The target was a DUF1822 family protein from Microcystis.

Target sequence: MKIQTFLEHFYLHDSGIDNYQYFPIEQQLILTIELPEPENIIGYLYFFGVKNLISDPDINQIQWGEQCNGVILNIAGSPSLDSLNEQIEILLEVVDYPEKIKTVFVLNFLAFDIKWIPLN

Starting binder sequence: MSEREEILEKLREAGERLERDAAEATNEADKEDVAFLAEEYAELREEVLERVRAGESLFEQARRKIRQFNYHLRKYKQRARRRR

Modelled complex:
């Protein structure tokens, strides 16, 4: 299934992000997601074959959970020059609770597959 | 109930949850967090009322803002439980 098609049918906008884990050797990005409805649905959103991951600003400095939580403002896939991969863009608004600062991060990467694994 | 009324009901419910959580905030960290969330709710309320007043084309934007606020309120409640 194309990631673009998955994202068009699996509504992730306004979902919470509790954690972000990037494994470059495995080419895997895992987002811990709280769906907005129905309540209490938490799961993992996996991206496979992740290449050319860029974040602006640098998202690796975020301390997820205790100090920072985020929401997905937008997530979409589009065609890439490589027919096997798709270009993924994610806009995240992250709140730093001690500093009371909201920052919008723009993530861009290539991937060839996506999977949702609910935890509950 | 109309879509307009449903959106305003969700906004009211979010405010009532915040008020209940704020009443239980006794330590300094929780008080700071609820103060921040109260400011966020005030902005949310203005944004939602403006969008609902502007028309049906903006109802989904209003719903999205409420959902985003509710997530942050849930995370506050989890942090407050851990601090107690």
């Amino acid at each position: 299934m194309k990631i673009q098609t998955f994202l068009e049918h699996f509504y992730l906008h306004d979902s919470g992000i509790d954690n972000y884990q990037y494994f470059p050797i495995e080419q895997q990005l895992i987002l811990t997601i709280e769906l907005p409805e129905p309540e209490n649905i938490i799961g993992y959103l996996y991206f496979f074959g992740v290449k050319n991951l860029i974040s602006d600003p640098d998202i690796n400095q975020i301390q997820w959970g205790e100090q920072c939580n985020g929401v997905i403002l937008n997530i979409a896939g589009s065609p890439s020059l490589d027919s096997l991969n798709e270009q993924i863009e994610i806009l995240l608004e992250v709140v730093d609770y001690p500093e009371k600062i909201k920052t919008v991060f723009v993530l861009n990467f290539l991937a060839f597959d996506i999977k949702w694994i609910p935890l509950n | 109930m109309s879509e307009r009324e449903e959106i305003l009901e969700k906004l009211r419910e979010a405010g009532e949850r915040l008020e209940r959580d704020a009443a239980e905030a006794t330590n300094e960290a929780d008080k700071e967090d609820v103060a921040f969330l109260a400011e966020e709710y005030a902005e949310l309320r203005e944004e939602v009322l403006e969008r609902v007043r502007a028309g049906e084309s903006l109802f989904e934007q209003a719903r999205r803002k409420i959902r985003q606020f509710n997530y942050h309120l849930r995370k506050y409640k989890q942090r407050a439980r851990r601090r107690r």

All structures were modeled, and every effect on binding is a prediction drawn from them, not a measurement.

## Mutant 1: A22R

The bottom line on A22R was no predicted change in binding relative to the parent, meaning the best design so far. Neither alanine nor arginine made lasting contact with the target from this site in binder helix 1, and the starting design remained the parent.

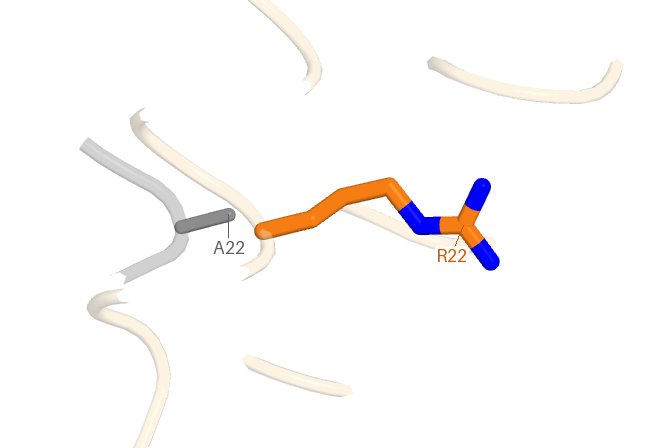
A22R, with the old side chain in gray and the new in orange; target residues, blue in other close-ups, are too distant to appear. Here and below, any dashes link polar atoms that lie close in one sampled model; some don't hold up in repeat predictions, and the text doesn't count them.

## Mutant 2: Q68N+Y71N

When Q68N+Y71N was introduced, the predicted verdict was severely impaired binding. In the parent's helix 3, Q68 hydrogen-bonded to target D14 and lay against V71, while Y71 covered target G16, E34, N69 and V71 and hydrogen-bonded to D18 and the I17 backbone. The mutant could not be placed reliably and was dropped. Two short asparagines probably could not span this stretch of the target's strands.

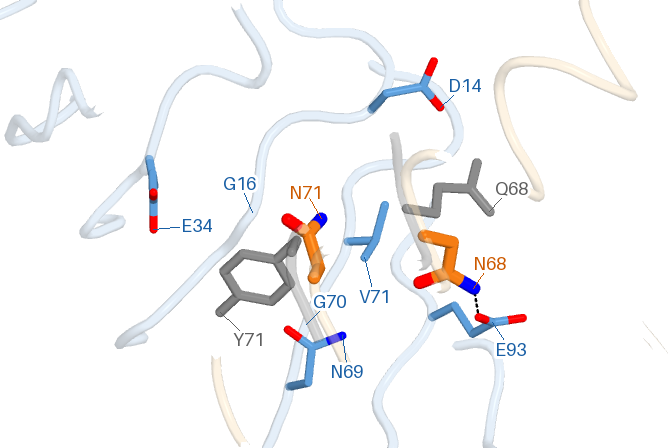
Q68N+Y71N, with target D14, G16, E34, N69 and V71.

## Mutant 3: H72F+R79I

Predicted affinity following H72F+R79I turned out essentially unchanged, so the parent was kept. In binder helix 3, F72 lay on target V71 and V95 as histidine had, added G70 and made a backbone hydrogen bond with Y97. Binder I79 preserved the contact with target Y97 and also reached E66. Nonpolar side chains thus seemed acceptable here, without offering an advantage.

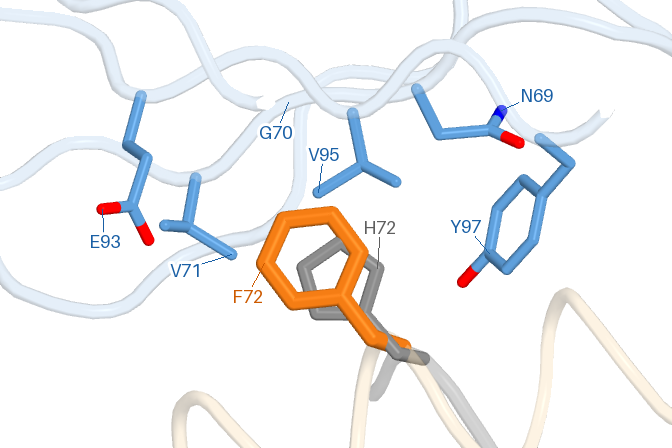
H72F, with target G70, V71, V95 and Y97.

## Mutant 4: E40Q+R63E

Evaluation of E40Q+R63E gave a binder predicted to be about as tight as the parent, which was retained. Neutralizing E40 in binder helix 2 removed a salt bridge to target K102, while position 63 in helix 3 had no stable contact either way. The bridge appeared dispensable, although a new hydrogen bond from binder N70 to target E37 may have compensated.

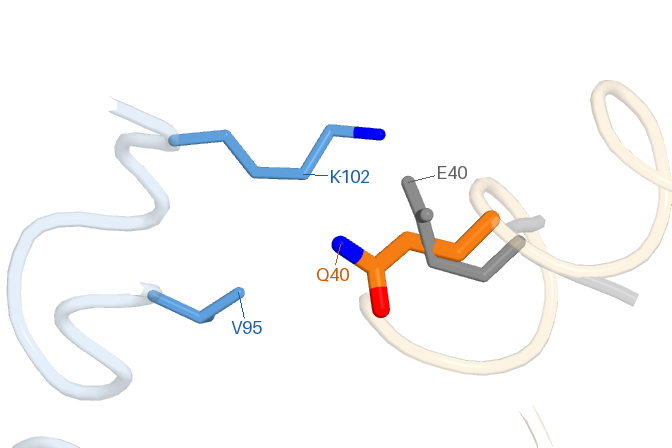
E40Q, with target V95 and K102.

## Mutant 5: F36D+R64K

Turning to F36D+R64K, the pair hurt predicted binding badly and was rejected. In the parent, F36 in helix 2 rested on target V95, Y97 and K100. Binder R64 in helix 3 lay against target H13, formed a salt bridge with D14 and hydrogen-bonded to the L73 backbone. No dependable model of the mutant complex emerged. Placing a charge on a largely nonpolar patch, losing arginine's branched head group, or both could have been responsible.

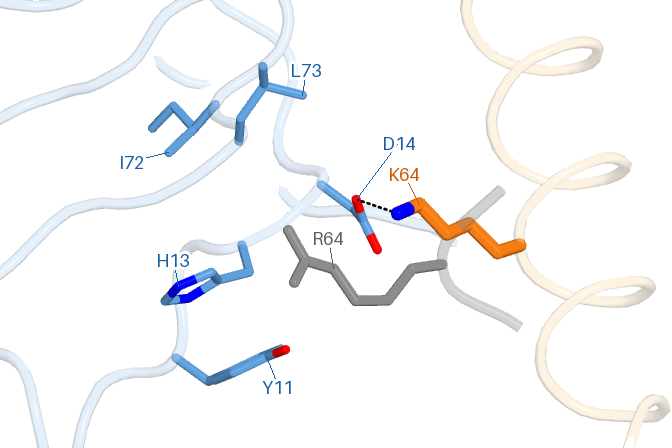
R64K, with target H13, D14 and L73.

## Mutant 6: Y71N+R82Y

After Y71N+R82Y, the binder was predicted to hold the target more loosely than the parent did, and the pair was discarded. Binder N71 touched only target V71, losing the tyrosine's hydrogen bonds and most of its packing. Near the end of helix 3, Y82 made fuller contact with target E66 than arginine had, so the missing ring at position 71 was the likelier cause.

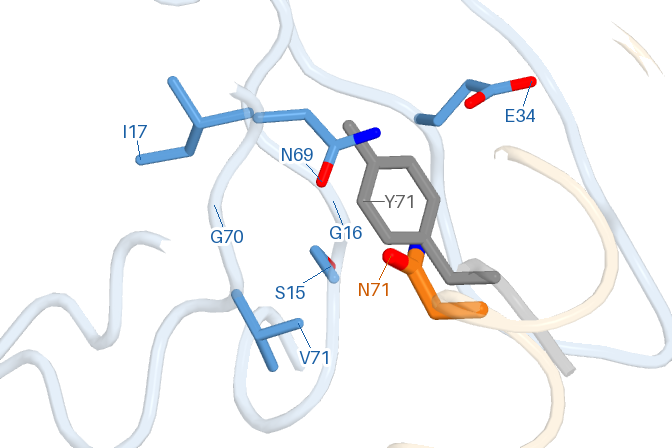
Y71N, with target G16, I17, E34, N69 and V71.

## Mutant 7: F36W

The net result of F36W was improved predicted binding, and this mutant became the parent. Tryptophan sat on the same target residues as phenylalanine: V95, Y97 and K100. Its larger ring plausibly covered that patch more completely, outweighing a lost contact between binder H72 and target V71.

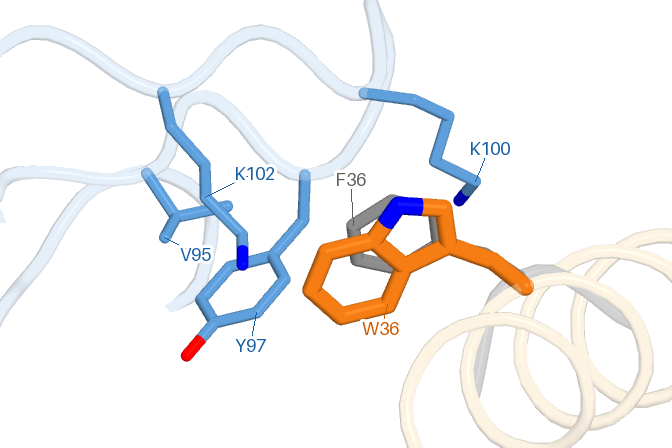
F36W, with target V95, Y97, K100 and K102.

## Mutant 8: K75R+R82K

With K75R+R82K introduced, the computed verdict was impaired binding, and the parent stood. Both helix 3 positions kept their salt bridges, 75 with target D18 and E34, and 82 with target E66. However, binder Y71 lost its packing against target E34 and traded its hydrogen bond to the I17 backbone for one to the G70 backbone, while binder Q68 came off target V71. The bulkier R75 may have disturbed its neighbors despite conserving charge.

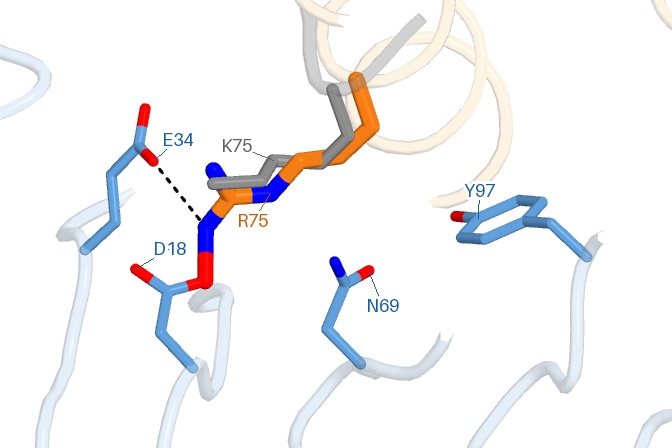
K75R, with target D18, E34, N69 and Y97.

## Mutant 9: R67I+R79L

Modeled affinity following R67I+R79L came out lower, and neither mutation was kept. In helix 3, R67 had formed a salt bridge with target D14 and leaned on P36, whereas I67 only grazed them. Binder L79 lost target Y97 and scarcely reached E66. Shortening either arginine could have contributed, although the earlier tolerance of I79 pointed tentatively to position 67.

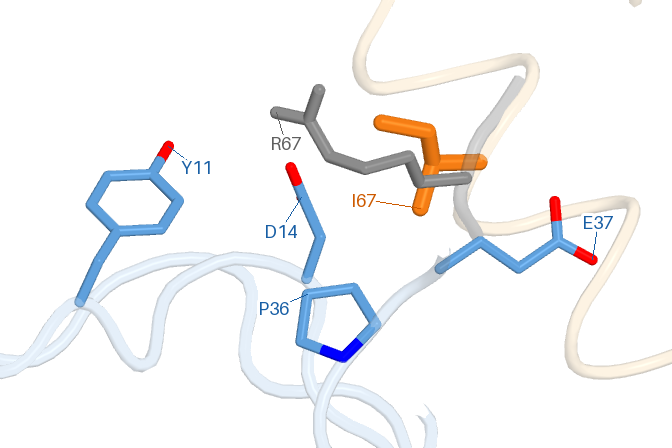
R67I, with target Y11, D14, P36 and E37.

## Mutant 10: R64K+K75A

Assessment of R64K+K75A yielded a binder predicted to be looser than the parent, so it was set aside. Binder K64 still touched target D14 but lacked arginine's salt bridge, H13 contact and hydrogen bond to the L73 backbone. Binder A75 gave up the bridges to target D18 and E34, and the bridge from binder D33 to target K100 also disappeared. Reduced charge pairing probably explained the decline.

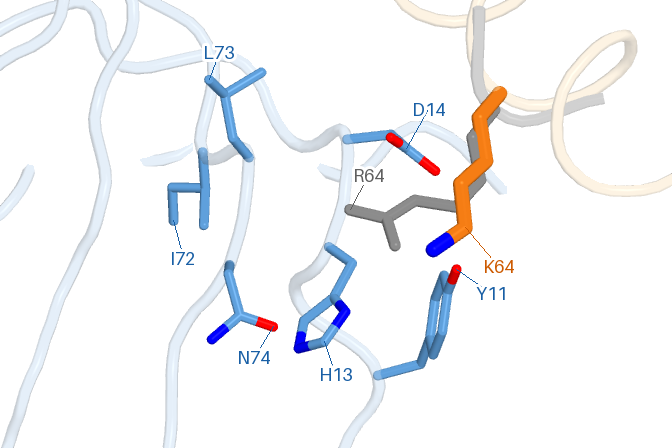
R64K, with target Y11, H13, D14 and L73.

## Mutant 11: E60D

As for E60D, it made no appreciable difference to predicted binding and was not adopted. E60 in binder helix 3 only brushed target Y11, so little was apparently at stake when the shorter aspartate lost that contact.

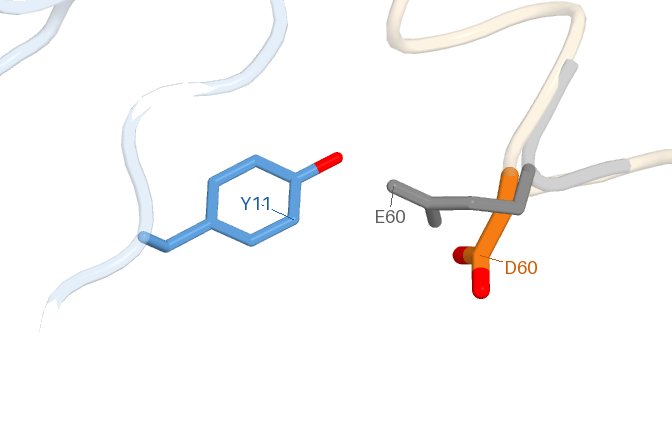
E60D, with target Y11.

## Mutant 12: R17V+R79G

After R17V+R79G, the binder's modeled hold was looser than that of the parent, which stayed in place. R17 in helix 1 had been marginally in touch with target E37, while R79 in helix 3 had lain against target E66 and Y97. Neither replacement maintained contact. Glycine seemed the more likely liability, since it removes side-chain packing and tends to destabilize helices.

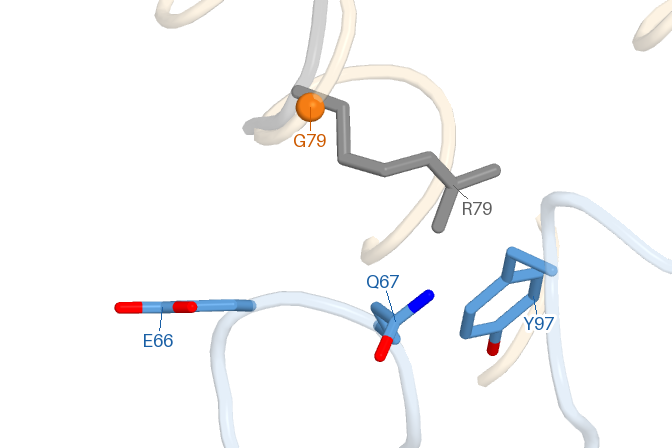
R79G, with target E66, Q67 and Y97.

## Mutant 13: R74N+R82N

The bottom line on R74N+R82N was that predicted binding was largely unaffected, and the parent was retained. In helix 3, N74 lost the salt bridges to target E34 and E37, and N82 replaced a bridge to target E66 with a hydrogen bond. Binder Y71 gained a hydrogen bond to the target G70 backbone. These bridges apparently added little on balance.

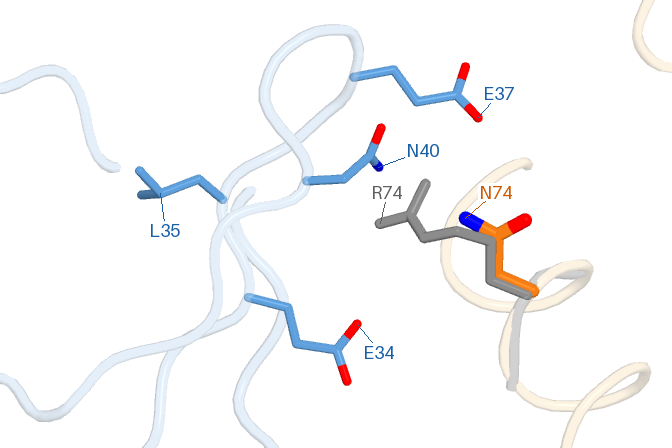
R74N, with target E34, E37 and N40.

## Mutant 14: Q68R+K75V

When Q68R+K75V was introduced, the predicted verdict was improved binding, and both mutations joined F36W in the parent. Binder R68 replaced glutamine's hydrogen bond to target D14 with a salt bridge, kept V71 and extended to L73. Binder V75 surrendered the bridges to target D18 and E34 but nestled against N69 and Y97, and binder R79 gained a hydrogen bond to the target E66 backbone. Both the added charge and the new nonpolar contact may have helped, but neither mutation was tested alone.

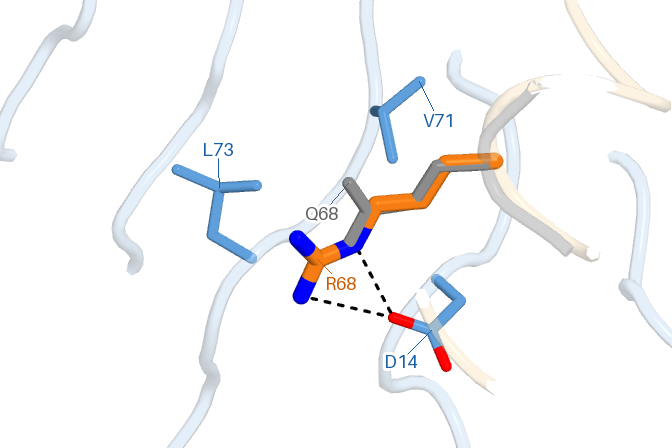
Q68R, with target D14, V71 and L73.

## Mutant 15: R64A+R74V

Computed affinity following R64A+R74V turned out far lower, and the pair was rejected. Binder A64 retained only a glancing contact with target D14, losing the salt bridge and the links to H13 and L73. Binder V74 lost a bridge to target E34, and Y71 lost its hydrogen bond to target I17. Because an earlier parent had tolerated replacement of R74, position 64 probably mattered more.

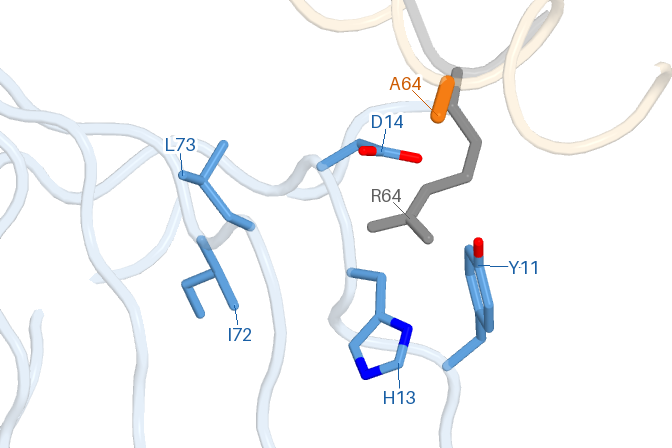
R64A, with target H13, D14 and L73.

## Mutant 16: R64H+R79Y

Evaluation of R64H+R79Y gave a binder predicted to be much looser than the parent, and it was discarded. Binder H64 hydrogen-bonded to target Y11 and D14 but lacked the salt bridge and the contacts with H13 and L73. Binder Y79 lay on target E66 and Y97 and hydrogen-bonded to N69 and the C68 backbone. With position 79 still well engaged, the shorter, mostly neutral histidine was the more plausible cause.

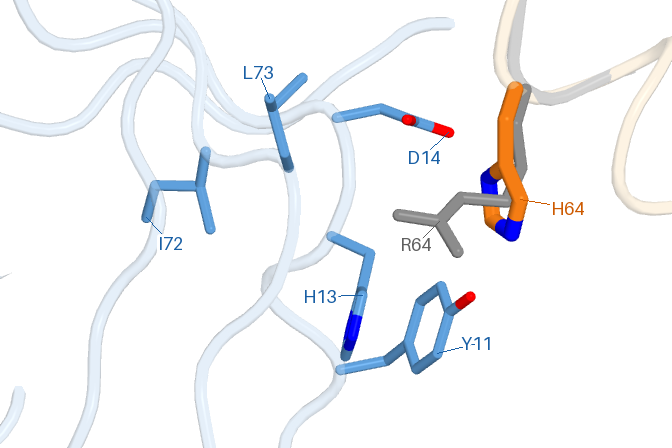
R64H, with target Y11, H13, D14 and L73.

## Mutant 17: R68N+R74H

Turning to R68N+R74H, these mutations greatly harmed predicted binding and were not kept. Binder N68 lost the salt bridge to target D14 and merely skimmed V71, L73 and E93, while H74 exchanged a bridge to target E34 for a hydrogen bond. Binder R67 also lost target Y11 and P36, and Y71 lost its bond to target I17. Shortening residue 68 may have unsettled this whole stretch of helix 3, though its effect was not isolated.

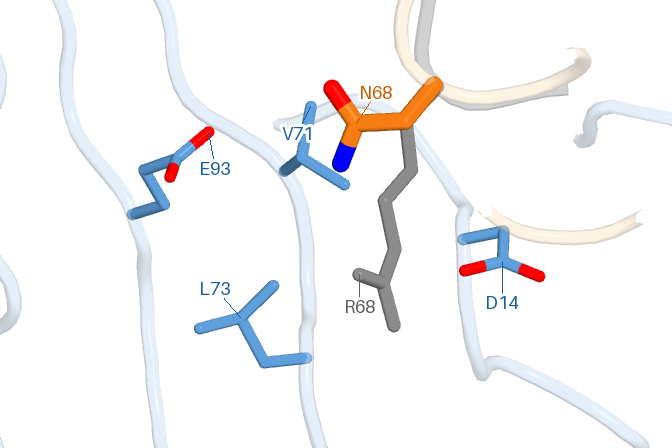
R68N, with target D14, V71, L73 and E93.

## Mutant 18: R82K

After R82K, the binder was expected to hold the target about as tightly as the parent, which was kept. In this background R82 hardly reached target G65 and E66, and lysine made no persistent contact, consistent with a peripheral role for the end of helix 3.

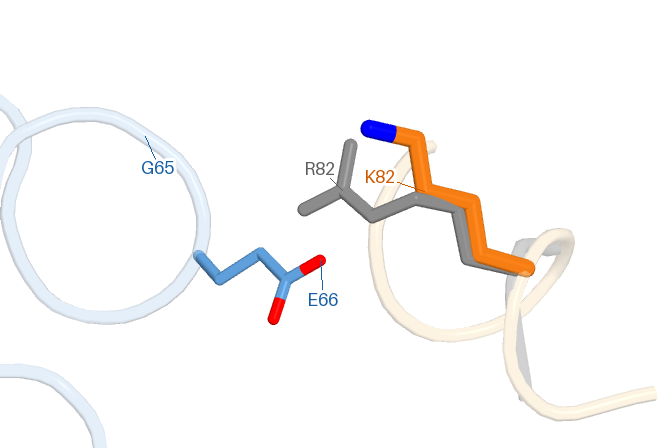
R82K, with target G65 and E66.

## Mutant 19: D21H+Q78R

The net result of D21H+Q78R was improved predicted binding, and both mutations were carried forward. In helix 3, Q78 had only grazed target E34, whereas R78 formed salt bridges with D18 and E34, the acidic pair once engaged by binder K75. Position 21 in helix 1 made no stable contact before or after. R78 was therefore the likelier source of the gain, although an indirect effect of D21H could not be excluded.

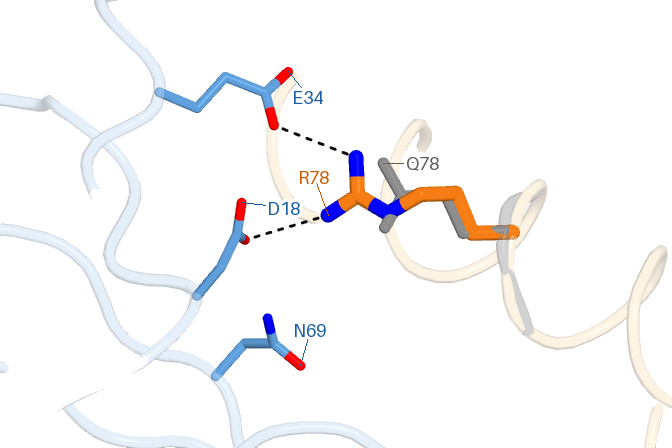
Q78R, with target D18, E34 and N69.

## Final design and target preferences

Mutant 19 was the best design overall. It carried D21H+F36W+Q68R+K75V+Q78R, had a confidently modeled interface and was predicted to bind far better than the starting design.

Final binder sequence: MSEREEILEKLREAGERLERHAAEATNEADKEDVAWLAEEYAELREEVLERVRAGESLFEQARRKIRRFNYHLRVYKRRARRRR

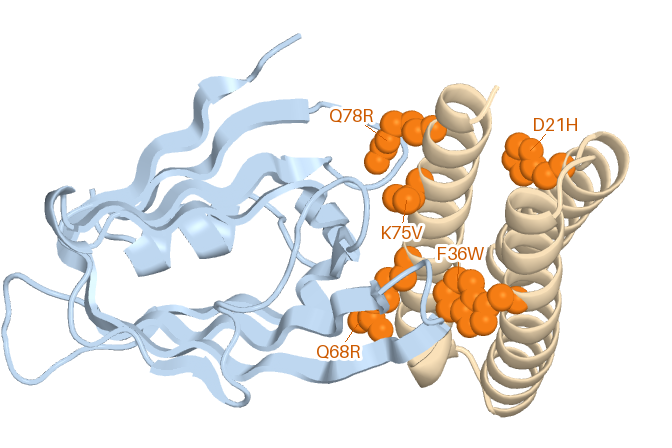
The final complex, with the target in pale blue, the binder in pale orange and side chains that differ from the start as orange spheres.

The predictions favored an arginine-rich helix 3 facing the target's acidic strand residues, with binder R64, R67 and R68 around target D14, and binder R78 pairing with target D18 and E34. Between these groups they favored tyrosine at 71, for its packing and hydrogen bonds, and accommodated valine at 75 when it accompanied R68. In helix 2, they favored a large aromatic residue at 36, tryptophan over phenylalanine, against target V95, Y97 and K100. This was the only gain traced to a single mutation.

The predictions argued against lysine, histidine or alanine at binder position 64, asparagine at 68 or 71, aspartate at 36, isoleucine at 67, arginine at 75 and glycine at 79, although all of this evidence came from double mutants. The substitutions tried at binder positions 22, 40, 60, 63 and 72, and some at 74, 79 and 82, made little difference. Positive charge alone did not appear sufficient: its placement, and the reach and shape of the side chain carrying it, also seemed to matter.